The target is a DUF1876 domain-containing protein from Catenulispora.

Target sequence: MQHVREWPIRLYFFEEDGQTQARVWLKPGATALEAVGEALCEPTDFDVPEIGDEVAAGRALVALGTKLLRSGEADVADLRGAPVHIDP

Starting antibody Fv, with heavy (H:) and light (L:) chains each numbered sequentially: VH: QVQLQESGPGLVKPSETLSVTCTVSGGSIEEDYHIWGWIRQPPGKGLEWIGSIFQSGLFSYNPSLKSRVTISVDTSKNQFSLKLSSVTAADTAVYYCARIDLERDDGGGRLRETWKIHWGQGTLVTVSS VL: DIQMTQSPSTLSASVGDSVTITCRASQSLRGSRAWYQQKPGKAPKLLIYKTTTRASGVPSRFSGSGSGTEFTLTISSLQPDDFATYYCQQRRFHIITFGQGTKLEIK

Here is the predicted structure of the unmutated complex.
């Protein structure tokens, strides 16, 4: 028998004045995790919204991944009574 | 139409935790595309944003209050609440809850905040011995 | 942190006058700019959003303008109902900053 688990991830893009903030939200159980990534235009940058979305989302997802690893480290440490570190 | 109603303790002693609850009617707090927030006004003074929440997650806080503020949601009661710890007389204010609506961009799925802030009626909380 | 400074803090005027209230931000204004009217014991009422757009039901004697670090509310031909306190607001993403208020009093 094969077991499949799903975690819904929601990624929201907020846009103001050519700048993009991506927010990612994940609730794998009772505890929700969220992270933010931003794409800030410099005065000389091209203002292409799709590029801003990719950069902001990438930053948000990396931050979320880091939070998941730190949560896993905390959970393992609690079970084993000693600190652990989990690399990507 | 959505309606917001605050309920609070009226009086809180210094160093204790101030707690105010916003009850939502005419809409659901579980609906997508809304930001739920708290704003206060000390008597005779200006408006001060406290913080907001989106999708039951913490969204943003006023930096000057960040260490003392907790915003939470109770979906079963259609409510969200503010807790402000370690209060002093400076925290005496009318507390307003608010809803900010979001619009989804048709072509891109991006969210933009509208300018429609739905304000509650306000509840005075006094911090005094 | 963006600081918002309104001027003047108190403004005395007569019915029929025109007045201007100015809000200045400590940094360039990115994001939406708005004006609110508040009467004692009531929640603020939105007057102007997106710098220049009147909210539904707001009389045309209320107008907004501005760019850069400054924006203004102008009230032409003051009516008795216009004597209240006015607040500017800036919102950037989900951070809301209010000015300290301008009390408009009858002369």
């Amino acid at each position: 028998m094969q077991h499949v688990r799903e975690w819904p991830i929601r990624l929201y893009f907020f846009e103001e004045d050519g700048q993009t903030q991506a927010r990612v939200w994940l609730k794998p159980g009772a505890t929700a995790l969220e992270a933010v990534g931003e794409a800030l235009c410099e005065p000389t940058d091209f203002d292409v919204p799709e590029i801003g979305d990719e950069v902001a989302a990438g930053r948000a997802l990396v931050a979320l991944g880091t939070k998941l690893l730190r949560s896993g480290e905390a959970d393992v440490a609690d079970l084993r009574g000693a600190p652990v570190h989990i690399d990507p | 139409q959505v309606q917001l109603q605050e309920s609070g303790p009226g009086l809180v002693k210094p160093s204790e935790t101030l707690s105010v609850t916003c009850t939502v009617s005419g809409g659901s707090i579980e609906e997508d595309y809304h930001i739920w927030g708290w704003i206060r006004q000390p008597p005779g003074k200006g408006l001060e944003w406290i913080g907001s929440i989106f999708q039951s997650g913490l969204f943003s806080y006023n930096p000057s209050l960040k260490s003392r503020v907790t915003i939470s949601v109770d979906t079963s009661k259609n409510q969200f609440s503010l807790k402000l710890s370690s209060v002093t007389a400076a925290d005496t204010a009318v507390y307003y809850c608010a809803r900010i609506d979001l619009e989804r961009d048709d072509g891109g799925g991006r969210l933009r905040e509208t300018w429609k802030i739905h304000w509650g009626q306000g509840t005075l909380v006094t911090v005094s011995s | 942190d963006i600081q918002m400074t309104q001027s003047p803090s108190t403004l005395s005027a007569s019915v029929g006058d025109s007045v201007t209230i100015t809000c200045r931000a400590s940094q360039s204004l990115r994001g939406s700019r708005a004006w609110y009217q508040q009467k004692p014991g009531k929640a603020p009422k939105l007057l102007i959003y997106k710098t220049t757009t009147r909210a539904s039901g707001v009389p045309s004697r209320f107008s907004g303008s501005g760019s850069g670090t400054e924006f203004t509310l102008t009230i032409s031909s003051l009516q008795p109902d216009d004597f209240a306190t006015y607040y500017c607001q800036q919102r950037r993403f989900h951070i809301i900053t209010f000015g300290q208020g301008t009390k408009l009093e009858i002369k």

Every structure and binding outcome described here is a computational prediction, not a measurement.

## Variant 1: H:Leu58

Mutating H:Leu58 to Ala in CDR-H2 is predicted to be damaging. The leucine only grazes target Arg23 and Glu34, yet with alanine the antibody cannot be placed reliably on the target. Its hydrophobic bulk may matter more than those faint contacts suggest. The starting design remains the parent, on which the next variant is built.

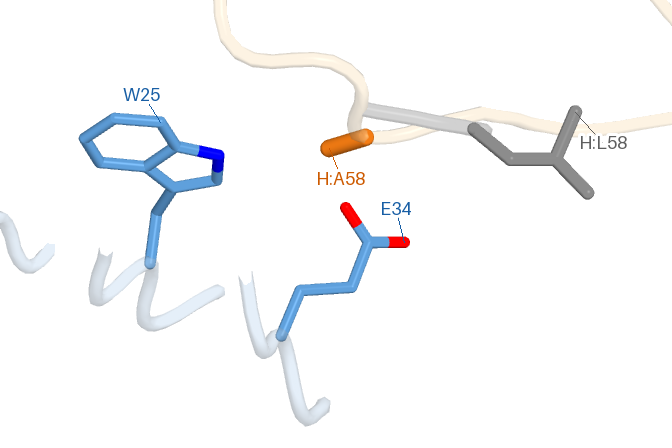
H:Leu58 to Ala, overlaid on the parent's pose, with the old side chain gray, the new one orange, and target Trp25 and Glu34 blue. The close-ups each come from a single predicted structure, whose polar contacts are dashed; the description keeps to bonds found in a majority of the models.

## Variant 2: L:Arg91

Changing L:Arg91 to Val in CDR-L3 gives a predicted loss. The arginine makes only marginal contact with target Glu16, and the valine variant has no dependable binding pose. Positive charge near the glutamate, or support for the loop, could be involved, but the contacts do not settle it. The arginine stays.

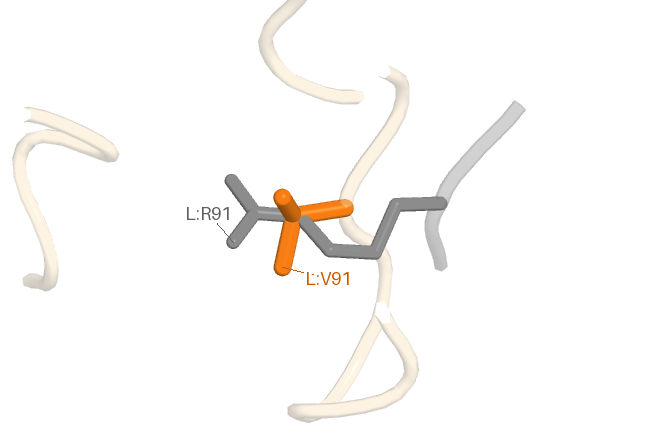
L:Arg91 to Val, with no target residue close enough to draw.

## Variant 3: L:His94

With L:His94 to Phe in CDR-L3, the antibody is predicted to bind more tightly. Histidine lies against target Phe14 and Arg23, whereas phenylalanine here rests on Phe14 alone. Elsewhere, the backbone of L:Arg30 gains a hydrogen bond to target Gln19. A nonpolar ring is plausibly a better partner for the target's phenyl ring than a polar imidazole. This variant becomes the parent.

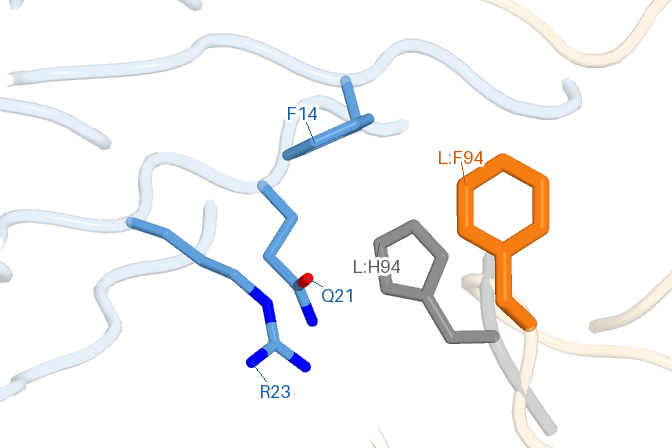
L:His94 to Phe beside target Phe14, Gln21 and Arg23.

## Variant 4: H:Arg110, L:Arg92 and L:Phe93

Combining H:Arg110 to Lys in CDR-H3 with L:Arg92 to Asn and L:Phe93 to Trp in CDR-L3 leaves predicted binding about the same. Lysine keeps the salt bridge to target Asp53, loses the one to Glu15 and adds a hydrogen bond to Thr20. Asparagine gives up a hydrogen bond to target Gln19 and a salt bridge to Glu38, and L:Arg30 also loses its bond to Gln19.

Tryptophan preserves the phenylalanine's contacts and adds a hydrogen bond to target Glu38. Gains and losses may cancel, although the individual effects cannot be separated. The parent is retained.

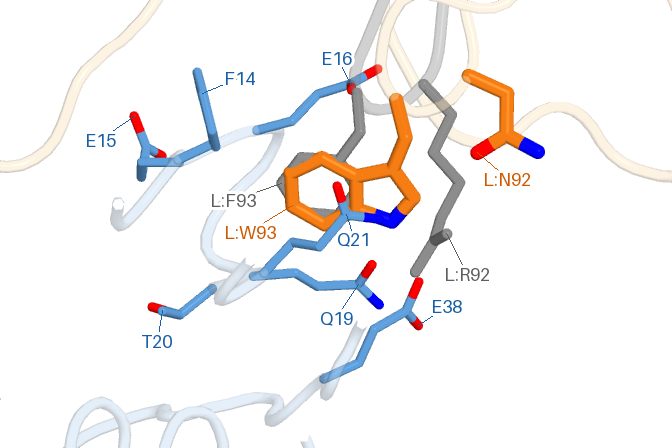
L:Phe93 to Trp and L:Arg92 to Asn among target residues including Phe14, Glu16, Gln19 and Glu38.

## Variant 5: H:Gly109

The predicted effect of H:Gly109 to Asp in CDR-H3 is negative. Glycine just brushes target Phe13, and with aspartate the pose becomes uncertain. The loop may need glycine's flexibility, or a carboxylate may be unwelcome where neighboring H:Arg110 engages target Glu15 and Asp53. The mutation is dropped.

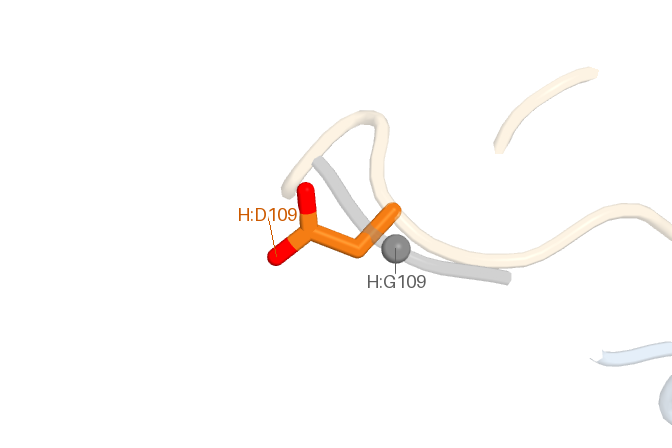
H:Gly109 to Asp, with no target residue near enough to be shown.

## Variant 6: H:Gly57

The variant carrying H:Gly57 to Ile in CDR-H2 outperforms the parent in silico. Glycine hardly reaches target Trp25, while isoleucine packs against both Trp25 and Arg10. Next door, H:Leu58 settles onto target Tyr12, Phe14 and Arg23. This broader packing appears to outweigh the loss of H:Phe59's packing on target Arg23 and of the L:Arg30 bond to Gln19. The isoleucine is carried forward.

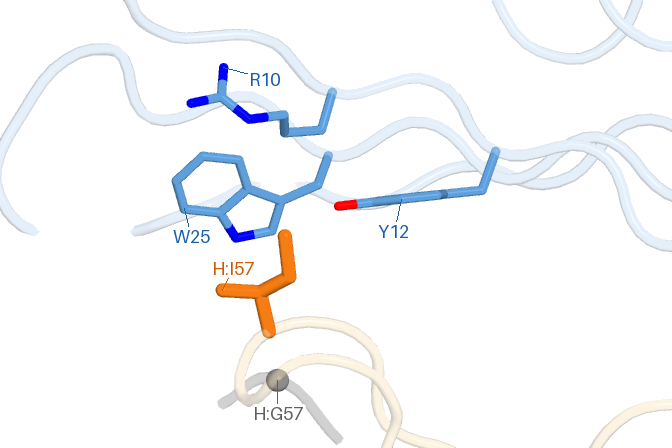
H:Gly57 to Ile with target Arg10, Tyr12 and Trp25.

## Variant 7: L:Phe94

Mutating L:Phe94 to Ile produces a large predicted loss. In the current parent this CDR-L3 ring touches target Phe14 and Arg23, but isoleucine yields no reliable complex. Since histidine serves here and phenylalanine improves on it, the site seems to need a flat aromatic ring, which a branched hydrophobic group cannot replace. Phenylalanine stays.

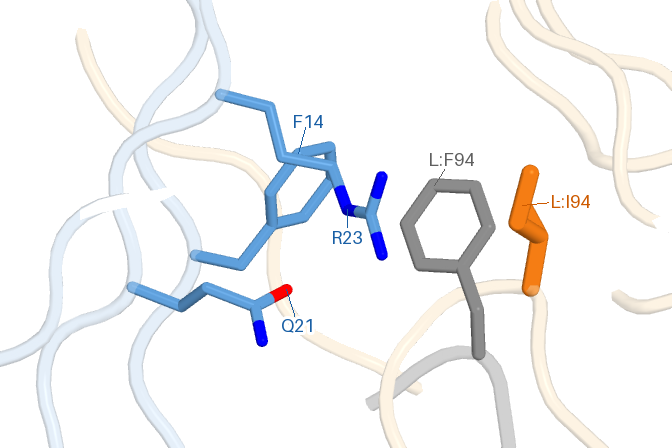
L:Phe94 to Ile near target Phe14, Gln21 and Arg23.

## Variant 8: H:Phe59, H:Ser60 and L:Arg54

Together, H:Phe59 to Thr and H:Ser60 to Asp in CDR-H2 and L:Arg54 to Leu in CDR-L2 are predicted to be neutral. Aspartate turns a faint contact with target Arg23 into a salt bridge, but H:Thr59 lacks the parent's backbone hydrogen bonds to target Arg23 and Glu34, so one change may offset the other. The light-chain position has no lasting target contact before or after. None of these mutations is kept.

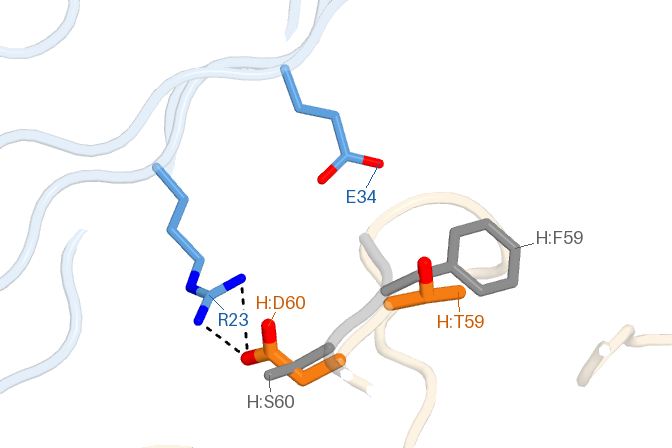
H:Phe59 to Thr and H:Ser60 to Asp with target Arg23 and Glu34.

## Variant 9: H:Arg112

H:Arg112 to His in CDR-H3 is predicted to be tolerated, without a gain. Arginine lies against target Glu15 in the parent, while the shorter histidine scarcely reaches it. That contact therefore seems to contribute little, and the parent is unchanged.

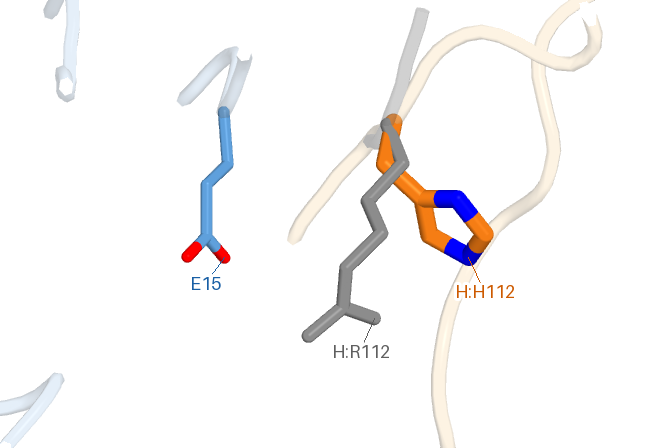
H:Arg112 to His next to target Glu15.

## Variant 10: H:Phe59

The H:Phe59 to Asn variant performs about as well as the parent in silico. Its backbone still bonds to target Arg23, though no longer to Glu34. H:Leu58 also leaves target Phe14, and L:Ser32 loses its backbone bond to target Glu16. Because this CDR-H2 position works mainly through its backbone, the ring may be dispensable. Asparagine is not adopted.

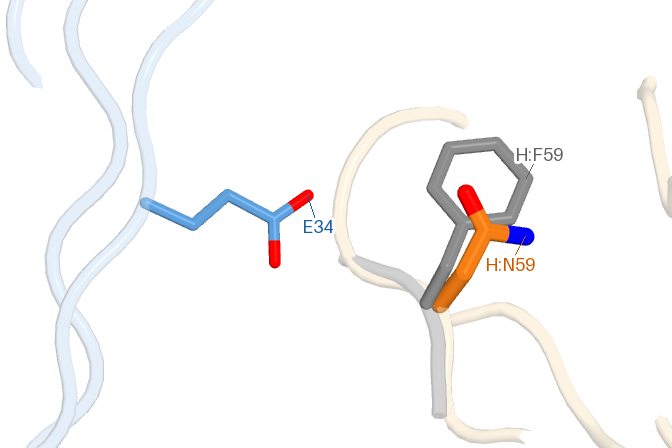
H:Phe59 to Asn beside target Glu34.

## Variant 11: H:Gln55

Changing H:Gln55 to Met in CDR-H2 brings neither a predicted gain nor a loss. Methionine packs against target Tyr12, which glutamine only skims in this parent, and L:Phe93 picks up contact with target Thr20. Extra packing in a model does not always translate into tighter predicted binding. Glutamine remains.

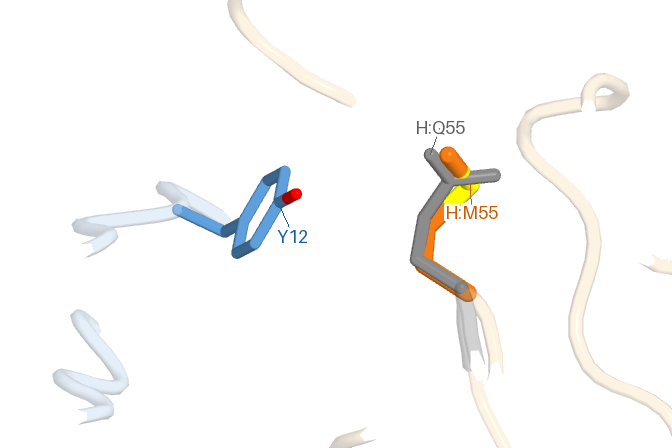
H:Gln55 to Met alongside target Tyr12.

## Variant 12: L:Ser32

L:Ser32 to Phe in CDR-L1 has essentially no predicted effect. Both residues hydrogen-bond to target Glu16 through the backbone, and the ring finds no packing partner on the target. This probably explains why such different side chains are interchangeable. The parent keeps its serine.

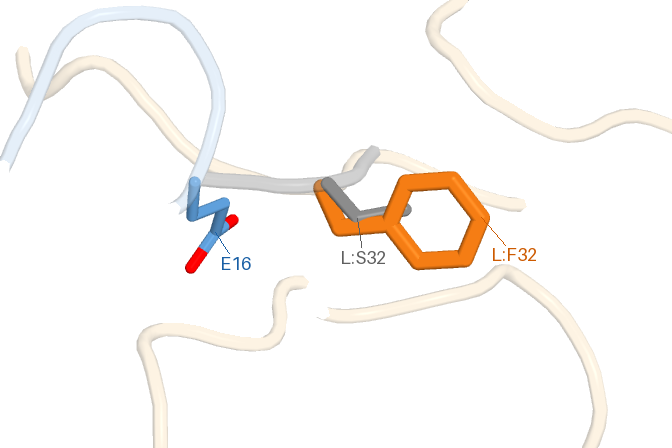
L:Ser32 to Phe near target Glu16.

## Variant 13: L:Arg30

With L:Arg30 to Tyr in CDR-L1, predicted binding stays level. Arginine rests on target Leu40, whereas tyrosine lies against target Gln19 and makes a backbone hydrogen bond to it. The exchange looks like an even trade, and it is not carried forward.

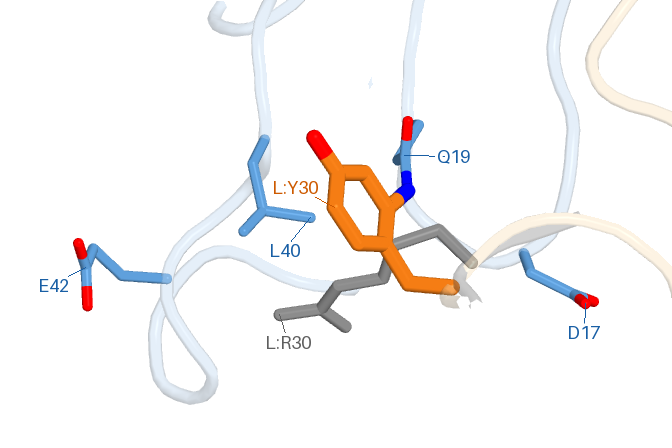
L:Arg30 to Tyr with target Asp17, Gln19, Leu40 and Glu42.

## Variant 14: H:Phe59, H:Gly107 and H:Gly108

The combination of H:Phe59 to Thr in CDR-H2 with H:Gly107 to Arg and H:Gly108 to Thr in CDR-H3 is predicted to be advantageous. Neither glycine has a stable target contact, but H:Arg107 forms a salt bridge with target Asp47 and H:Thr108 meets target Pro49. H:Thr59 keeps the backbone bonds to target Arg23 and Glu34.

Elsewhere, H:Ser60 gains a hydrogen bond to target Arg23 and H:Arg110 packs against target Thr20. On the other hand, H:Leu58 leaves target Phe14, H:Glu113 loses contacts with target Glu15 and Glu16, and H:Asp105 comes close to the similarly charged Glu15. The new CDR-H3 contacts could explain the gain, but no mutation is tested alone. All three pass into the new parent.

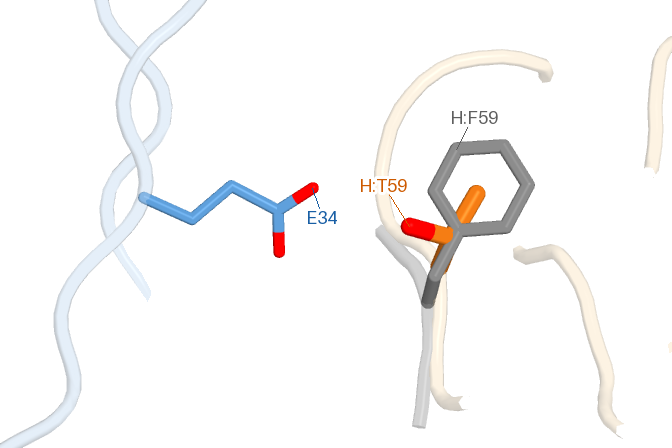
H:Phe59 to Thr next to target Glu34.

## Variant 15: H:Leu58

After mutation of H:Leu58 to Arg, the antibody is predicted to bind far more weakly. This CDR-H2 leucine now nestles among target Tyr12, Arg23, Trp25 and Glu34, while arginine only grazes the last two. The contacts of H:Gln55 with target Tyr12, H:Ser60 with Arg23 and H:Arg107 with Asp47 disappear too. Taken with the alanine result, this suggests a site that needs a medium-sized hydrophobic side chain. Leucine is retained.

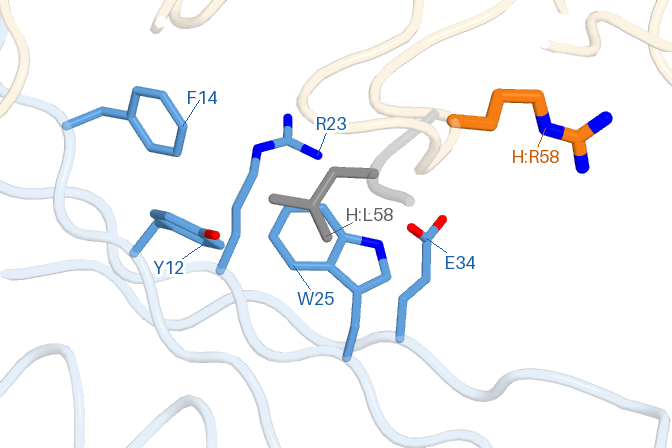
H:Leu58 to Arg among target Tyr12, Phe14, Arg23, Trp25 and Glu34.

## Variant 16: H:Asp105

The predicted effect of H:Asp105 to Ser in CDR-H3 is positive. Aspartate holds a negative charge near target Glu15, whereas neutral serine makes only light contact there. H:Arg110 gains packing on target Phe14, and L:Phe93 loses it on target Glu38. Relief of charge repulsion is the likely explanation, since serine adds no bond to the target. The mutation is kept.

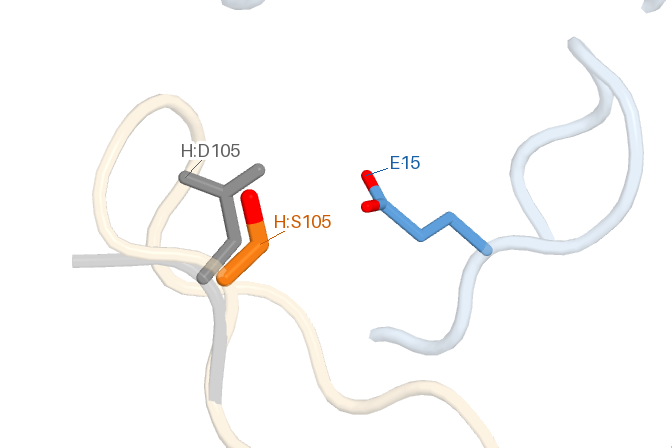
H:Asp105 to Ser beside target Glu15.

## The resulting design

The best design is variant 16, which far outperforms the starting antibody in silico and has a confidently modelled interface. It carries H:Gly57 to Ile, H:Phe59 to Thr, H:Asp105 to Ser, H:Gly107 to Arg, H:Gly108 to Thr and L:His94 to Phe.

Its sequence is: VH: QVQLQESGPGLVKPSETLSVTCTVSGGSIEEDYHIWGWIRQPPGKGLEWIGSIFQSILTSYNPSLKSRVTISVDTSKNQFSLKLSSVTAADTAVYYCARIDLERSDRTGRLRETWKIHWGQGTLVTVSS VL: DIQMTQSPSTLSASVGDSVTITCRASQSLRGSRAWYQQKPGKAPKLLIYKTTTRASGVPSRFSGSGSGTEFTLTISSLQPDDFATYYCQQRRFFIITFGQGTKLEIK

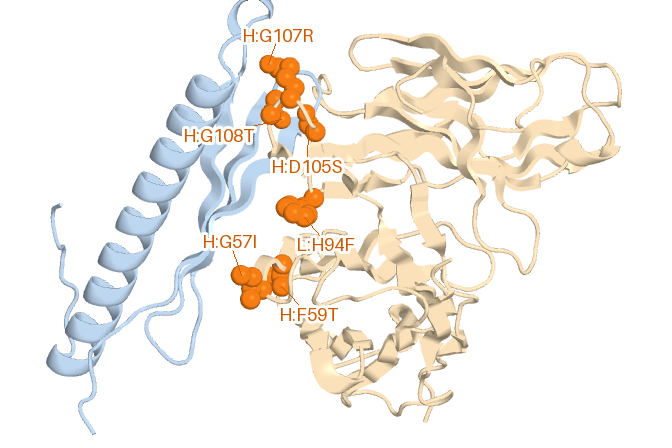
The whole final complex, with the target pale blue, the antibody pale orange and the mutated side chains as orange spheres.

## What the predictions favor

The predictions favor nonpolar cover over the target strands bearing Tyr12, Phe14 and Trp25. Target Phe14 is the hub, contacted by H:Phe54, H:Leu102, H:Leu111, L:Phe93 and L:Phe94, with a nonpolar aromatic ring preferred at the last position. Aliphatic side chains suit H:Ile57, against target Arg10 and Trp25, and H:Leu58, against target Tyr12 and Arg23.

Around this patch, the models pair the target's acids with positive charge: H:Arg110 with Glu15 and Asp53, and L:Arg92 with Glu38, although both were replaced in one combination without a net predicted loss. H:Thr108 contacts target Glu15 and Pro49, while the H:Arg107 salt bridge is less certain, being absent from the final interface. Backbone hydrogen bonds from H:Thr59, H:Leu111 and L:Phe93 secure the target's strands, and there is some latitude in side chain at H:Gln55, H:Thr59, H:Arg112, L:Arg30 and L:Ser32.

The predictions argue against acidic residues at H:Ser105 or H:Gly109, shrinking H:Leu58 or making it positively charged, removing the ring of L:Phe94, and exchanging L:Arg91 for valine.